The surface this binder covers is made mostly of loops, with a few strand residues and a little helix, and it mixes charged and aromatic side chains. It belongs to a WbuC family cupin fold metalloprotein from Limnobaculum zhutongyuii.

The target sequence: MSIGMLNNNILDDLRDRAILSPRRRAHLNIHNSYDSIIQKVISYVCTDSYIPPHYHYLDYQLETFVVLNGEFVLYTFDDTGIITSRTVLNNKNPIYEVNTHTIHTVVANSVDSILLEIKQGPFFAETSKAFPLWSVLENDDRANDGFEWLKQAQVGDVWCI

The starting minibinder, 63 residues long: MPVEIPLSKFSPEKQAAIRKQLERIPGRNPDRAIRLDDDGIVIIYNWEAFLDALDYDGLSLDQ

Predicted complex (target, then binder):
């Protein structure tokens, strides 16, 4: 019986790790290794967690998002930083697939927001994410301003942080 | 400018995770996200990749 693998104890541990993390999010891998052909990552994301706009630059690295609990807003951008889509993901609209090279990010919009990410492996941290020049990284002094802008942004707005 | 942090400042668990990532230099991408020099200093060229590597192993920089 595999249902116990994602029981409340495991989810409580994931939540506690996210809350204590400076990134305000935490991951749990369902797959067994960096080399797994299918990577399945459960993420607990706090509402104050800033995930910089990014894309996956290897041609096979499309990514499917499945909301397990709570609510996320998923944003996509063009190369110049204009928001091209804004999609609310929750239990009524839980699935979104991002094609390779599409710049995107997510914002957790509720307490206990939990996301499953499914993507093709293997995993290499060095090639996992790429950032457009205008993206503000987590260690940048402007990160909080970028996050606050993103939370208010609509389709057609241009990243100007 | 890369971030430089002595490896010894990390917990033993993080040191192991960092060394594991150093062994996995992909042949398809010659650029390094992190390097460990002869003085035991971790040189981080890509901060996001470094944090992602730790998060992948269930680790946090301040734990």
């Amino acid at each position: 019986m595999s249902i116990g693998m994602l029981n409340n104890n495991i989810l409580d541990d994931l939540r506690d790790r996210a809350i204590l993390s400076p990134r305000r999010r935490a991951h749990l891998n369902i797959h067994n290794s960096y080399d797994s052909i299918i990577q399945k990552v459960i993420s607990y994301v706090c509402t104050d967690s800033y995930i910089p706009p990014h894309y996956h630059y290897l041609d096979y690295q499309l990514e499917t998002f499945v909301v397990l609990n709570g609510e996320f807003v998923l944003y996509t951008f063009d190369d110049t930083g204009i928001i091209t889509s804004r999609t609310v993901l929750n239990n009524k609209n839980p699935i979104y697939e991002v094609n390779t090279h599409t710049i995107h990010t997510v914002v957790a919009n509720s307490v206990d927001s939990i996301l499953l990410e499914i993507k093709q492996g293997p995993f290499f941290a060095e090639t996992s994410k790429a950032f457009p020049l205008w993206s503000v990284l987590e260690n940048d002094d402007r990160a909080n301003d970028g996050f606050e802008w993103l939370k208010q942004a609509q389709v057609g707005d241009v990243w100007c942080i | 400018m890369p971030v430089e942090i002595p490896l010894s400042k990390f917990s033993p668990e993080k040191q192991a995770a960092i060394r594991k990532q150093l062994e996995r230099i992909p042949g398809r991408n010659p650029d390094r996200a992190i390097r460990l020099d002869d003085d035991g200093i971790v040189i981080i060229y890509n901060w996001e990749a470094f944090l992602d590597a730790l998060d992948y192993d269930g680790l946090s920089l301040d734990q």

Every structure and outcome here comes from computation, not from a laboratory measurement. All mutations are in the binder, which begins without a dependable placement on the target.

## Leucine to phenylalanine

What does Leu61Phe do in a binder loop? It is predicted to strengthen binding and becomes the current lead. The binder now settles into a defined position, although Phe61 only grazes target Pro22, too little contact to explain the gain.

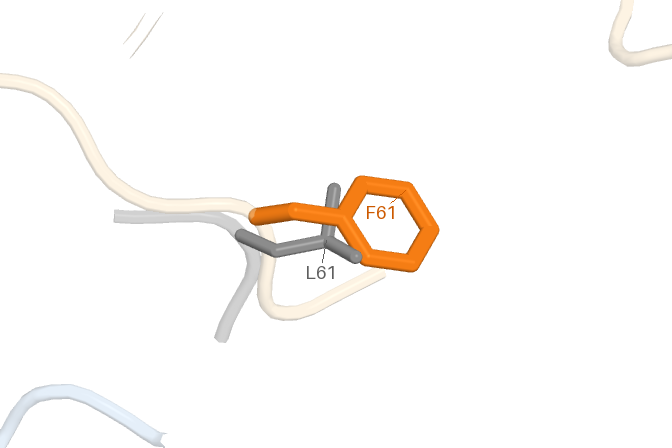
Leu61Phe, with no target residue near enough to draw; close-ups show old side chains in gray, new ones in orange and target residues in blue. Throughout, dashed lines are the polar contacts of just the one model drawn; the discussion ignores those that don't recur across predictions.

## Three polar positions

How do Gln21Met, Arg32Gly and Asp55Ser fare together? The candidate ranks far worse. Gln21 only brushes the target, but Arg32 and Asp55 form salt bridges with target Glu126 and Arg23. Removing both charges may be why the placement becomes uncertain, though no mutation is tested alone.

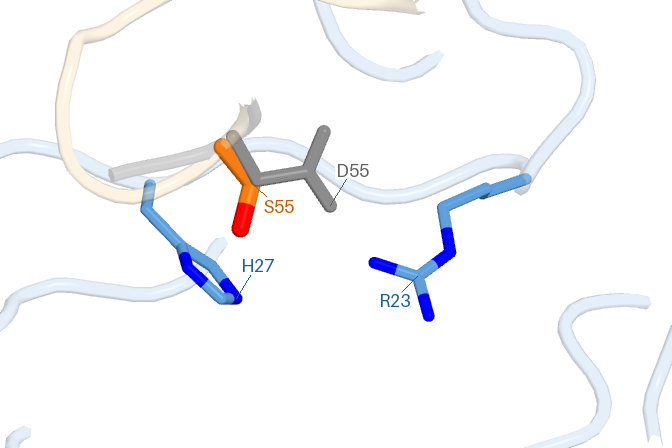
Asp55Ser, laid onto the earlier design's pose, with target Arg23 and His27.

## The strand and second helix

What about Ile34Val, Trp47Leu and Glu48Gln? The modelled interaction gets much weaker, with no reliable pose. Binder Ile34 has no steady contact, whereas Trp47 rests on target Asn139 and Glu48 pairs with target Arg23. Losing the large ring or the charge could each contribute.

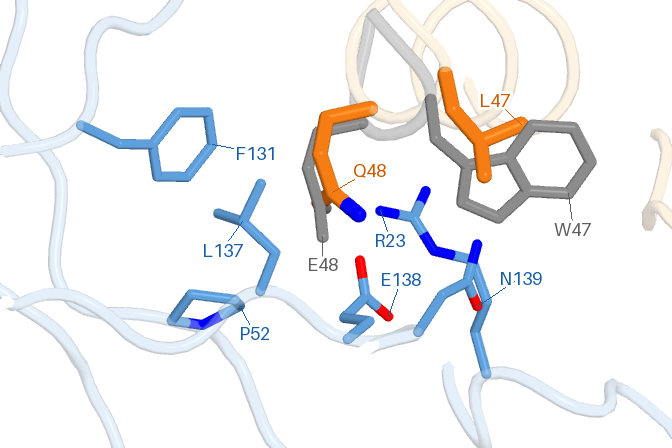
Glu48Gln and Trp47Leu near target Arg23, Phe131, Leu137, Glu138 and Asn139.

## Both helices

Do Lys20Gly, Asp55Glu and Tyr56Trp help? Together they are predicted to be very damaging. In the lead, Lys20 lies against target Tyr34, Asp55 pairs with target Arg23, and Tyr56 hydrogen bonds to target His31 and Gln39. The candidate has no settled position, and the blame cannot be divided.

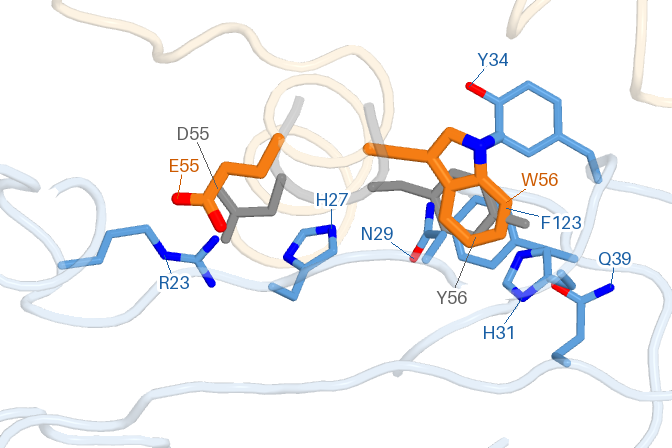
Tyr56Trp and Asp55Glu with target Arg23, His27, Asn29, His31, Tyr34, Gln39 and Phe123.

## Tyrosine to phenylalanine

What happens with Tyr56Phe alone? The candidate is expected to be a much weaker binder. Phenylalanine keeps the ring that nestles among target Asn29, His31, Tyr34 and Phe123, but lacks the hydroxyl. The model can no longer place the binder reliably, suggesting that the side chain's hydrogen bonding matters.

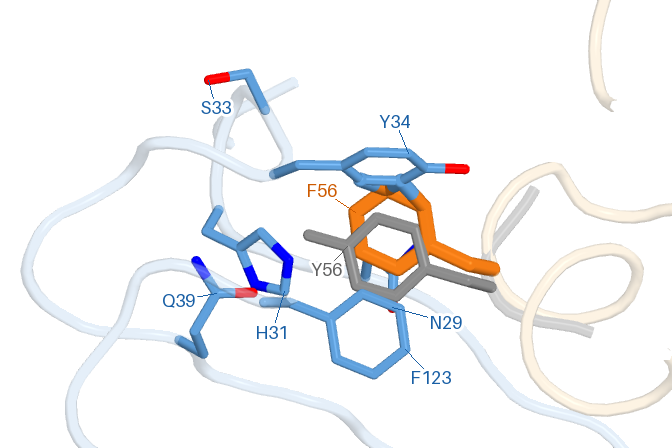
Tyr56Phe among target Asn29, His31, Ser33, Tyr34, Gln39 and Phe123.

## Tyrosine to methionine

Can the flexible side chain of Tyr56Met serve? It ranks worse, again without a clear pose. Methionine also lacks the hydroxyl that reaches target His31 and Gln39. Why it costs less than phenylalanine is not evident from the contacts.

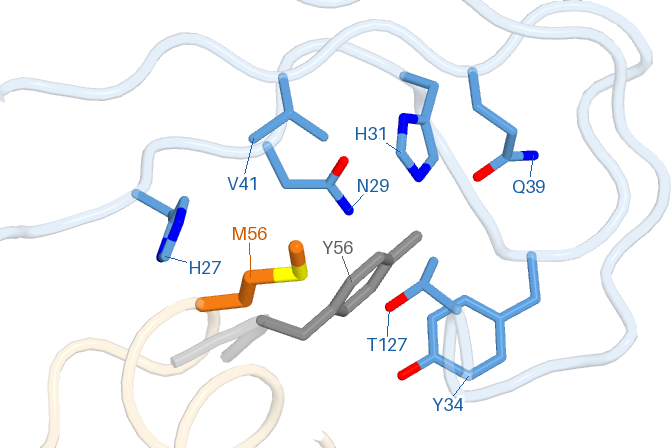
Tyr56Met near target His27, Asn29, His31, Tyr34 and Gln39.

## Methionine near the tail

And Phe61Met? It is predicted to weaken binding, and the placement becomes doubtful. Since Phe61 hardly reaches target Pro22, its ring may act indirectly, perhaps by steadying the binder's tail.

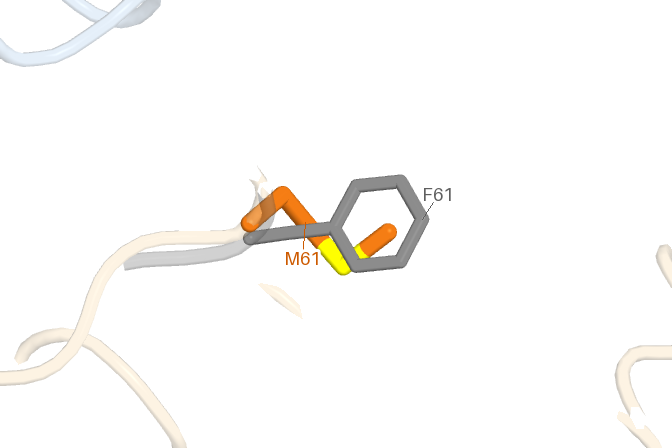
Phe61Met, with no target residue close enough to draw.

## Moving a branch

Does Ile25Leu, which only moves a methyl branch, make a difference? The modelled interaction gets weaker and the pose uncertain. The faint contact of Ile25 with target Phe124 offers no real explanation.

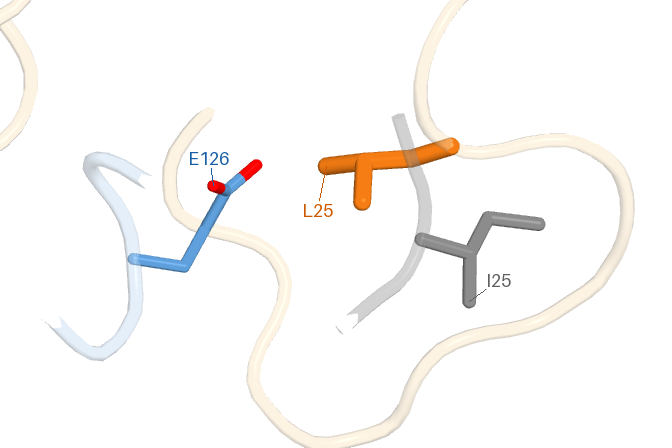
Ile25Leu beside target Glu126.

## Two helices and the tail

What comes of Lys20Ile, Leu51His and Phe61Met? The candidate ranks far worse and cannot be placed with confidence. Phe61Met is already unfavorable alone. Disturbing Lys20 on target Tyr34, or Leu51 on target Arg23, may add to the cost.

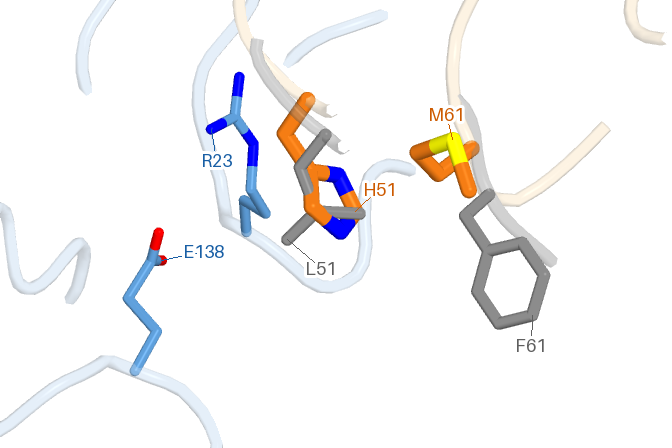
Leu51His and Phe61Met, with target Arg23 and Glu138.

## A glycine and two acids

How about Pro26Gly, Glu48Asp and Tyr56Glu? They are predicted to weaken binding sharply, leaving no dependable pose. Glycine removes the proline ring that sits on target Phe124, aspartate shortens the reach toward target Arg23, and Tyr56 is lost again. Any of these could contribute.

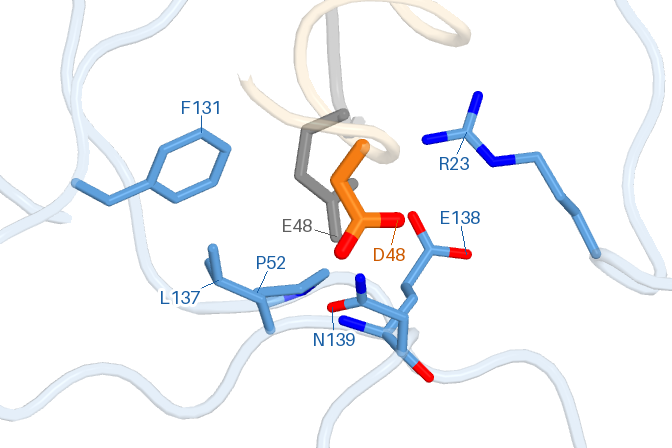
Glu48Asp, laid onto the earlier design's pose, near target Arg23, Phe131, Leu137 and Glu138.

## Aspartate to glutamate

What does one extra methylene do in Asp57Glu? It is predicted to be advantageous, and this candidate becomes the current lead. Glu57 keeps the hydrogen bond to target Tyr34, though with less packing. Binder Tyr56 trades its bond to target Gln39 for one to the target Tyr34 backbone, and binder Ser60 meets target Ser21. The benefit may come from this local resettling.

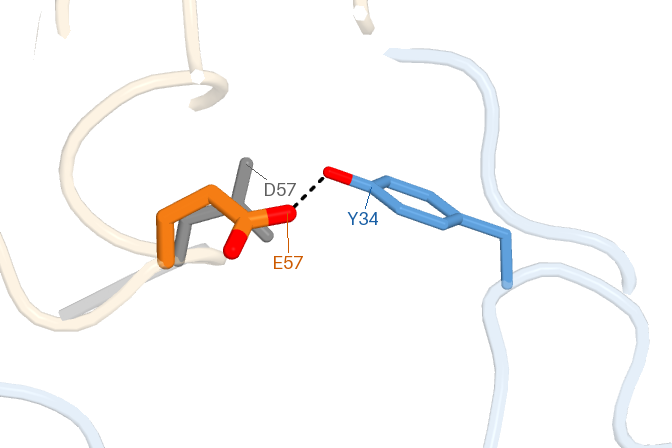
Asp57Glu beside target Tyr34.

## An acid near the tail

Does Phe61Glu suit the new lead? It is expected to be a far weaker binder, with no settled position. A charge replaces the ring that skims target Pro22. Leucine, methionine and glutamate all trail phenylalanine here, which suggests an aromatic preference that direct contacts do not explain.

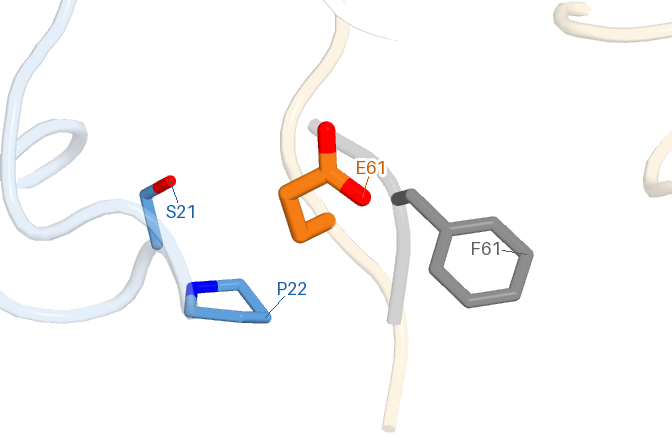
Phe61Glu near target Ser21 and Pro22.

## Alanine in the second helix

Is there room for Ala53Val? It is predicted to be tolerated, ranking about the same, so the lead stays. Both side chains only brush target Ala125, and the extra methyl groups seem to find little to do.

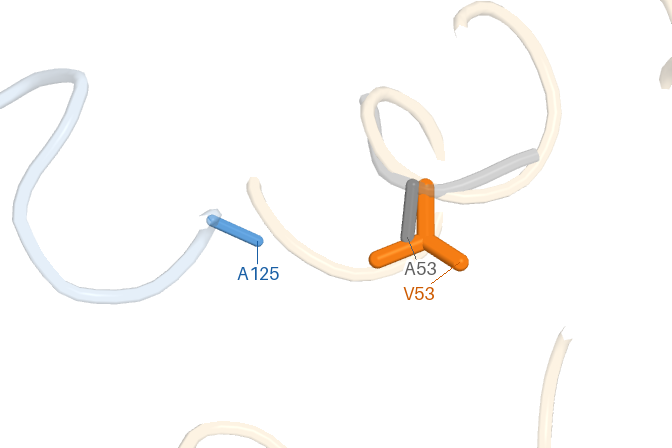
Ala53Val beside target Ala125.

## Alanine in a loop

Does the same swap behave alike in Ala33Val? This one ranks far worse. Val33 still touches target Glu126, but its backbone hydrogen bond to that residue disappears, as does the salt bridge from binder Arg32. The branched side chain probably disturbs the loop's close approach.

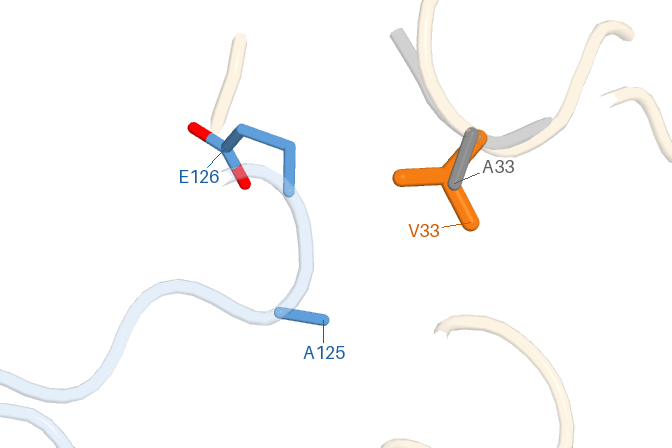
Ala33Val with target Ala125 and Glu126.

## Isoleucine to glutamine

What about the polar substitution Ile25Gln? Predicted binding is essentially unchanged, and the lead stays. Gln25 lies against target Glu126, where isoleucine grazed target Phe124. Binder Arg32 loses its salt bridge here too, so that bridge may be dispensable, or offset by the new contacts.

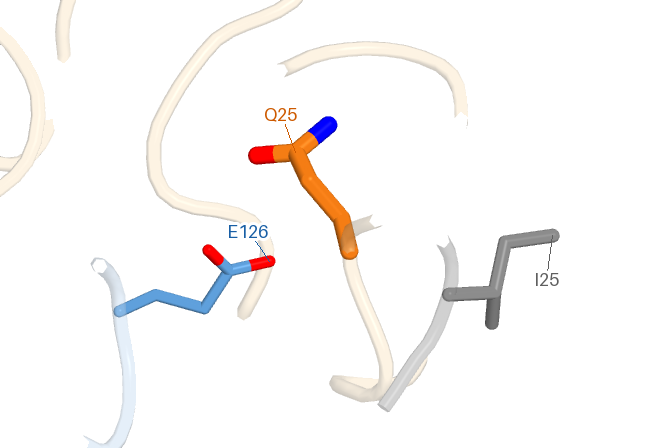
Ile25Gln beside target Glu126.

## Reversing a charge

What follows from Lys20Glu? The modelled interaction gets much weaker and loses its defined pose. Lysine's long chain lies against target Tyr34. Glutamate, like the glycine and isoleucine tried in combinations, is shorter and lacks the positive charge, so either property may matter.

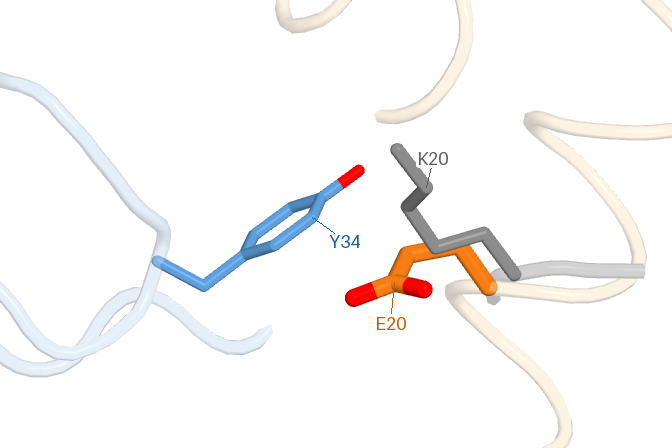
Lys20Glu beside target Tyr34.

## The end of the second helix

How do Tyr56Phe, Glu57Gln and Ser60Asp do? They are predicted to be highly damaging, and the placement is unreliable. Tyr56Phe was costly alone in the previous lead and may suffice. That masks any effect of altering Glu57 at target Tyr34 or Ser60 at target Ser21.

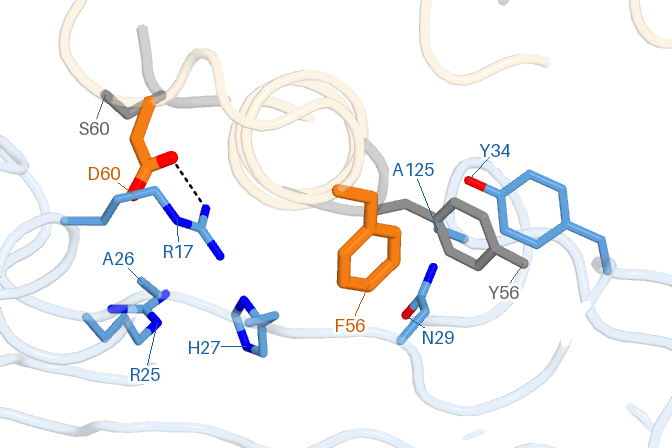
Tyr56Phe and Ser60Asp, with target residues including Arg17, His27, Asn29 and Tyr34.

## Two valines and a glutamate

What do Pro30Val, Ala33Val and Asp55Glu give? The candidate ranks far worse, with no trustworthy pose. Pro30 has no steady contact, and Glu55 keeps the charge that pairs with target Arg23. Ala33Val, which alone breaks a backbone bond to target Glu126, is the likeliest cause.

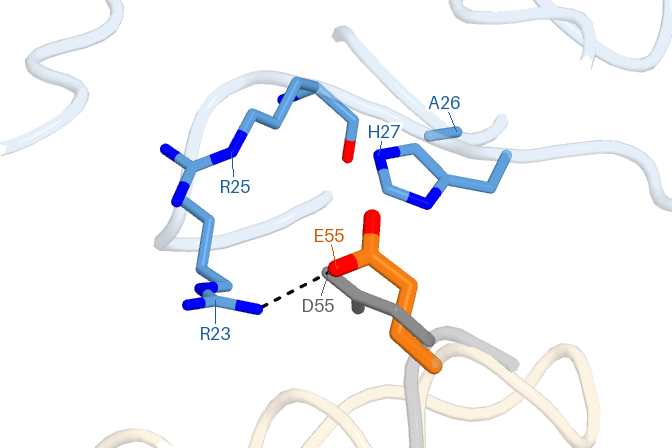
Asp55Glu with target Arg23, Arg25, Ala26 and His27.

## Glutamine, valine and glutamate

And Lys14Gln with Pro30Val and Asp55Glu? This candidate is expected to be a stronger binder and becomes the current lead. Glu55 bridges both target Arg23 and Arg25 and adds a hydrogen bond to target His27. Val30 packs against target Thr127 as binder Pro26 leaves it, while position 14 makes no steady contact before or after. No single mutation can take the credit, but the result further implicates Ala33Val in the preceding candidate.

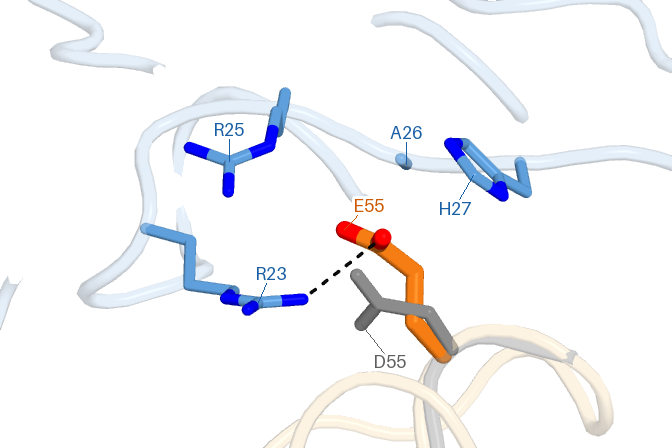
Asp55Glu in this candidate, with target Arg23, Arg25, Ala26 and His27.

## What the target asks of a binder

That lead is the best design overall. It carries Lys14Gln, Pro30Val, Asp55Glu, Asp57Glu and Leu61Phe, ranks far better than the start, and has a confidently predicted interface.

Its sequence: MPVEIPLSKFSPEQQAAIRKQLERIPGRNVDRAIRLDDDGIVIIYNWEAFLDALEYEGLSFDQ

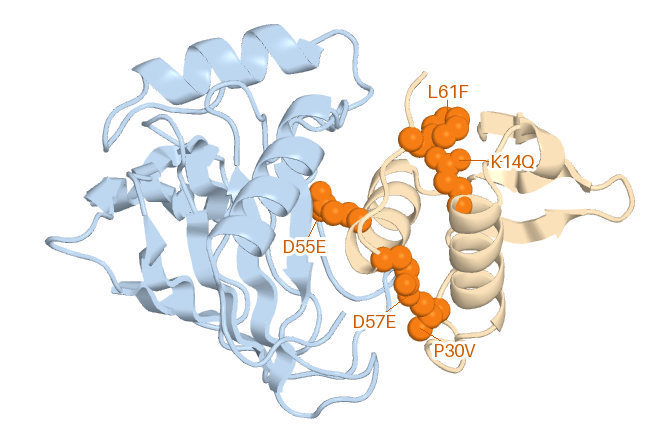
The final complex, with the target pale blue, the binder pale orange and side chains that differ from the start as orange spheres.

The predictions favor a second helix that presents acids to the target's basic residues. Binder Glu48, Asp52 and Glu55 all pair with target Arg23, while Asp52 also reaches target Lys129 and Glu55 target Arg25. Position 56 favors tyrosine, whose ring packs against target Tyr34 and Phe123 and whose hydroxyl can hydrogen bond with nearby polar groups.

Around target Tyr34, the models favor lysine at binder position 20 and glutamate at 57. Binder Arg24 also packs there and forms a salt bridge with target Asp35, though it is never varied. Along the target loop from Phe124 to Thr127, binder Pro26 and Val30 supply nonpolar packing, and a small Ala33 lets the backbone bond to target Glu126. Phenylalanine is preferred at 61 despite its scant contact.

The predictions argue against replacing Tyr56, putting valine at 33 or leucine at 25, or placing an acid at 20 or 61. Removing the second helix's acids also looks risky, although that evidence comes only from combined mutations.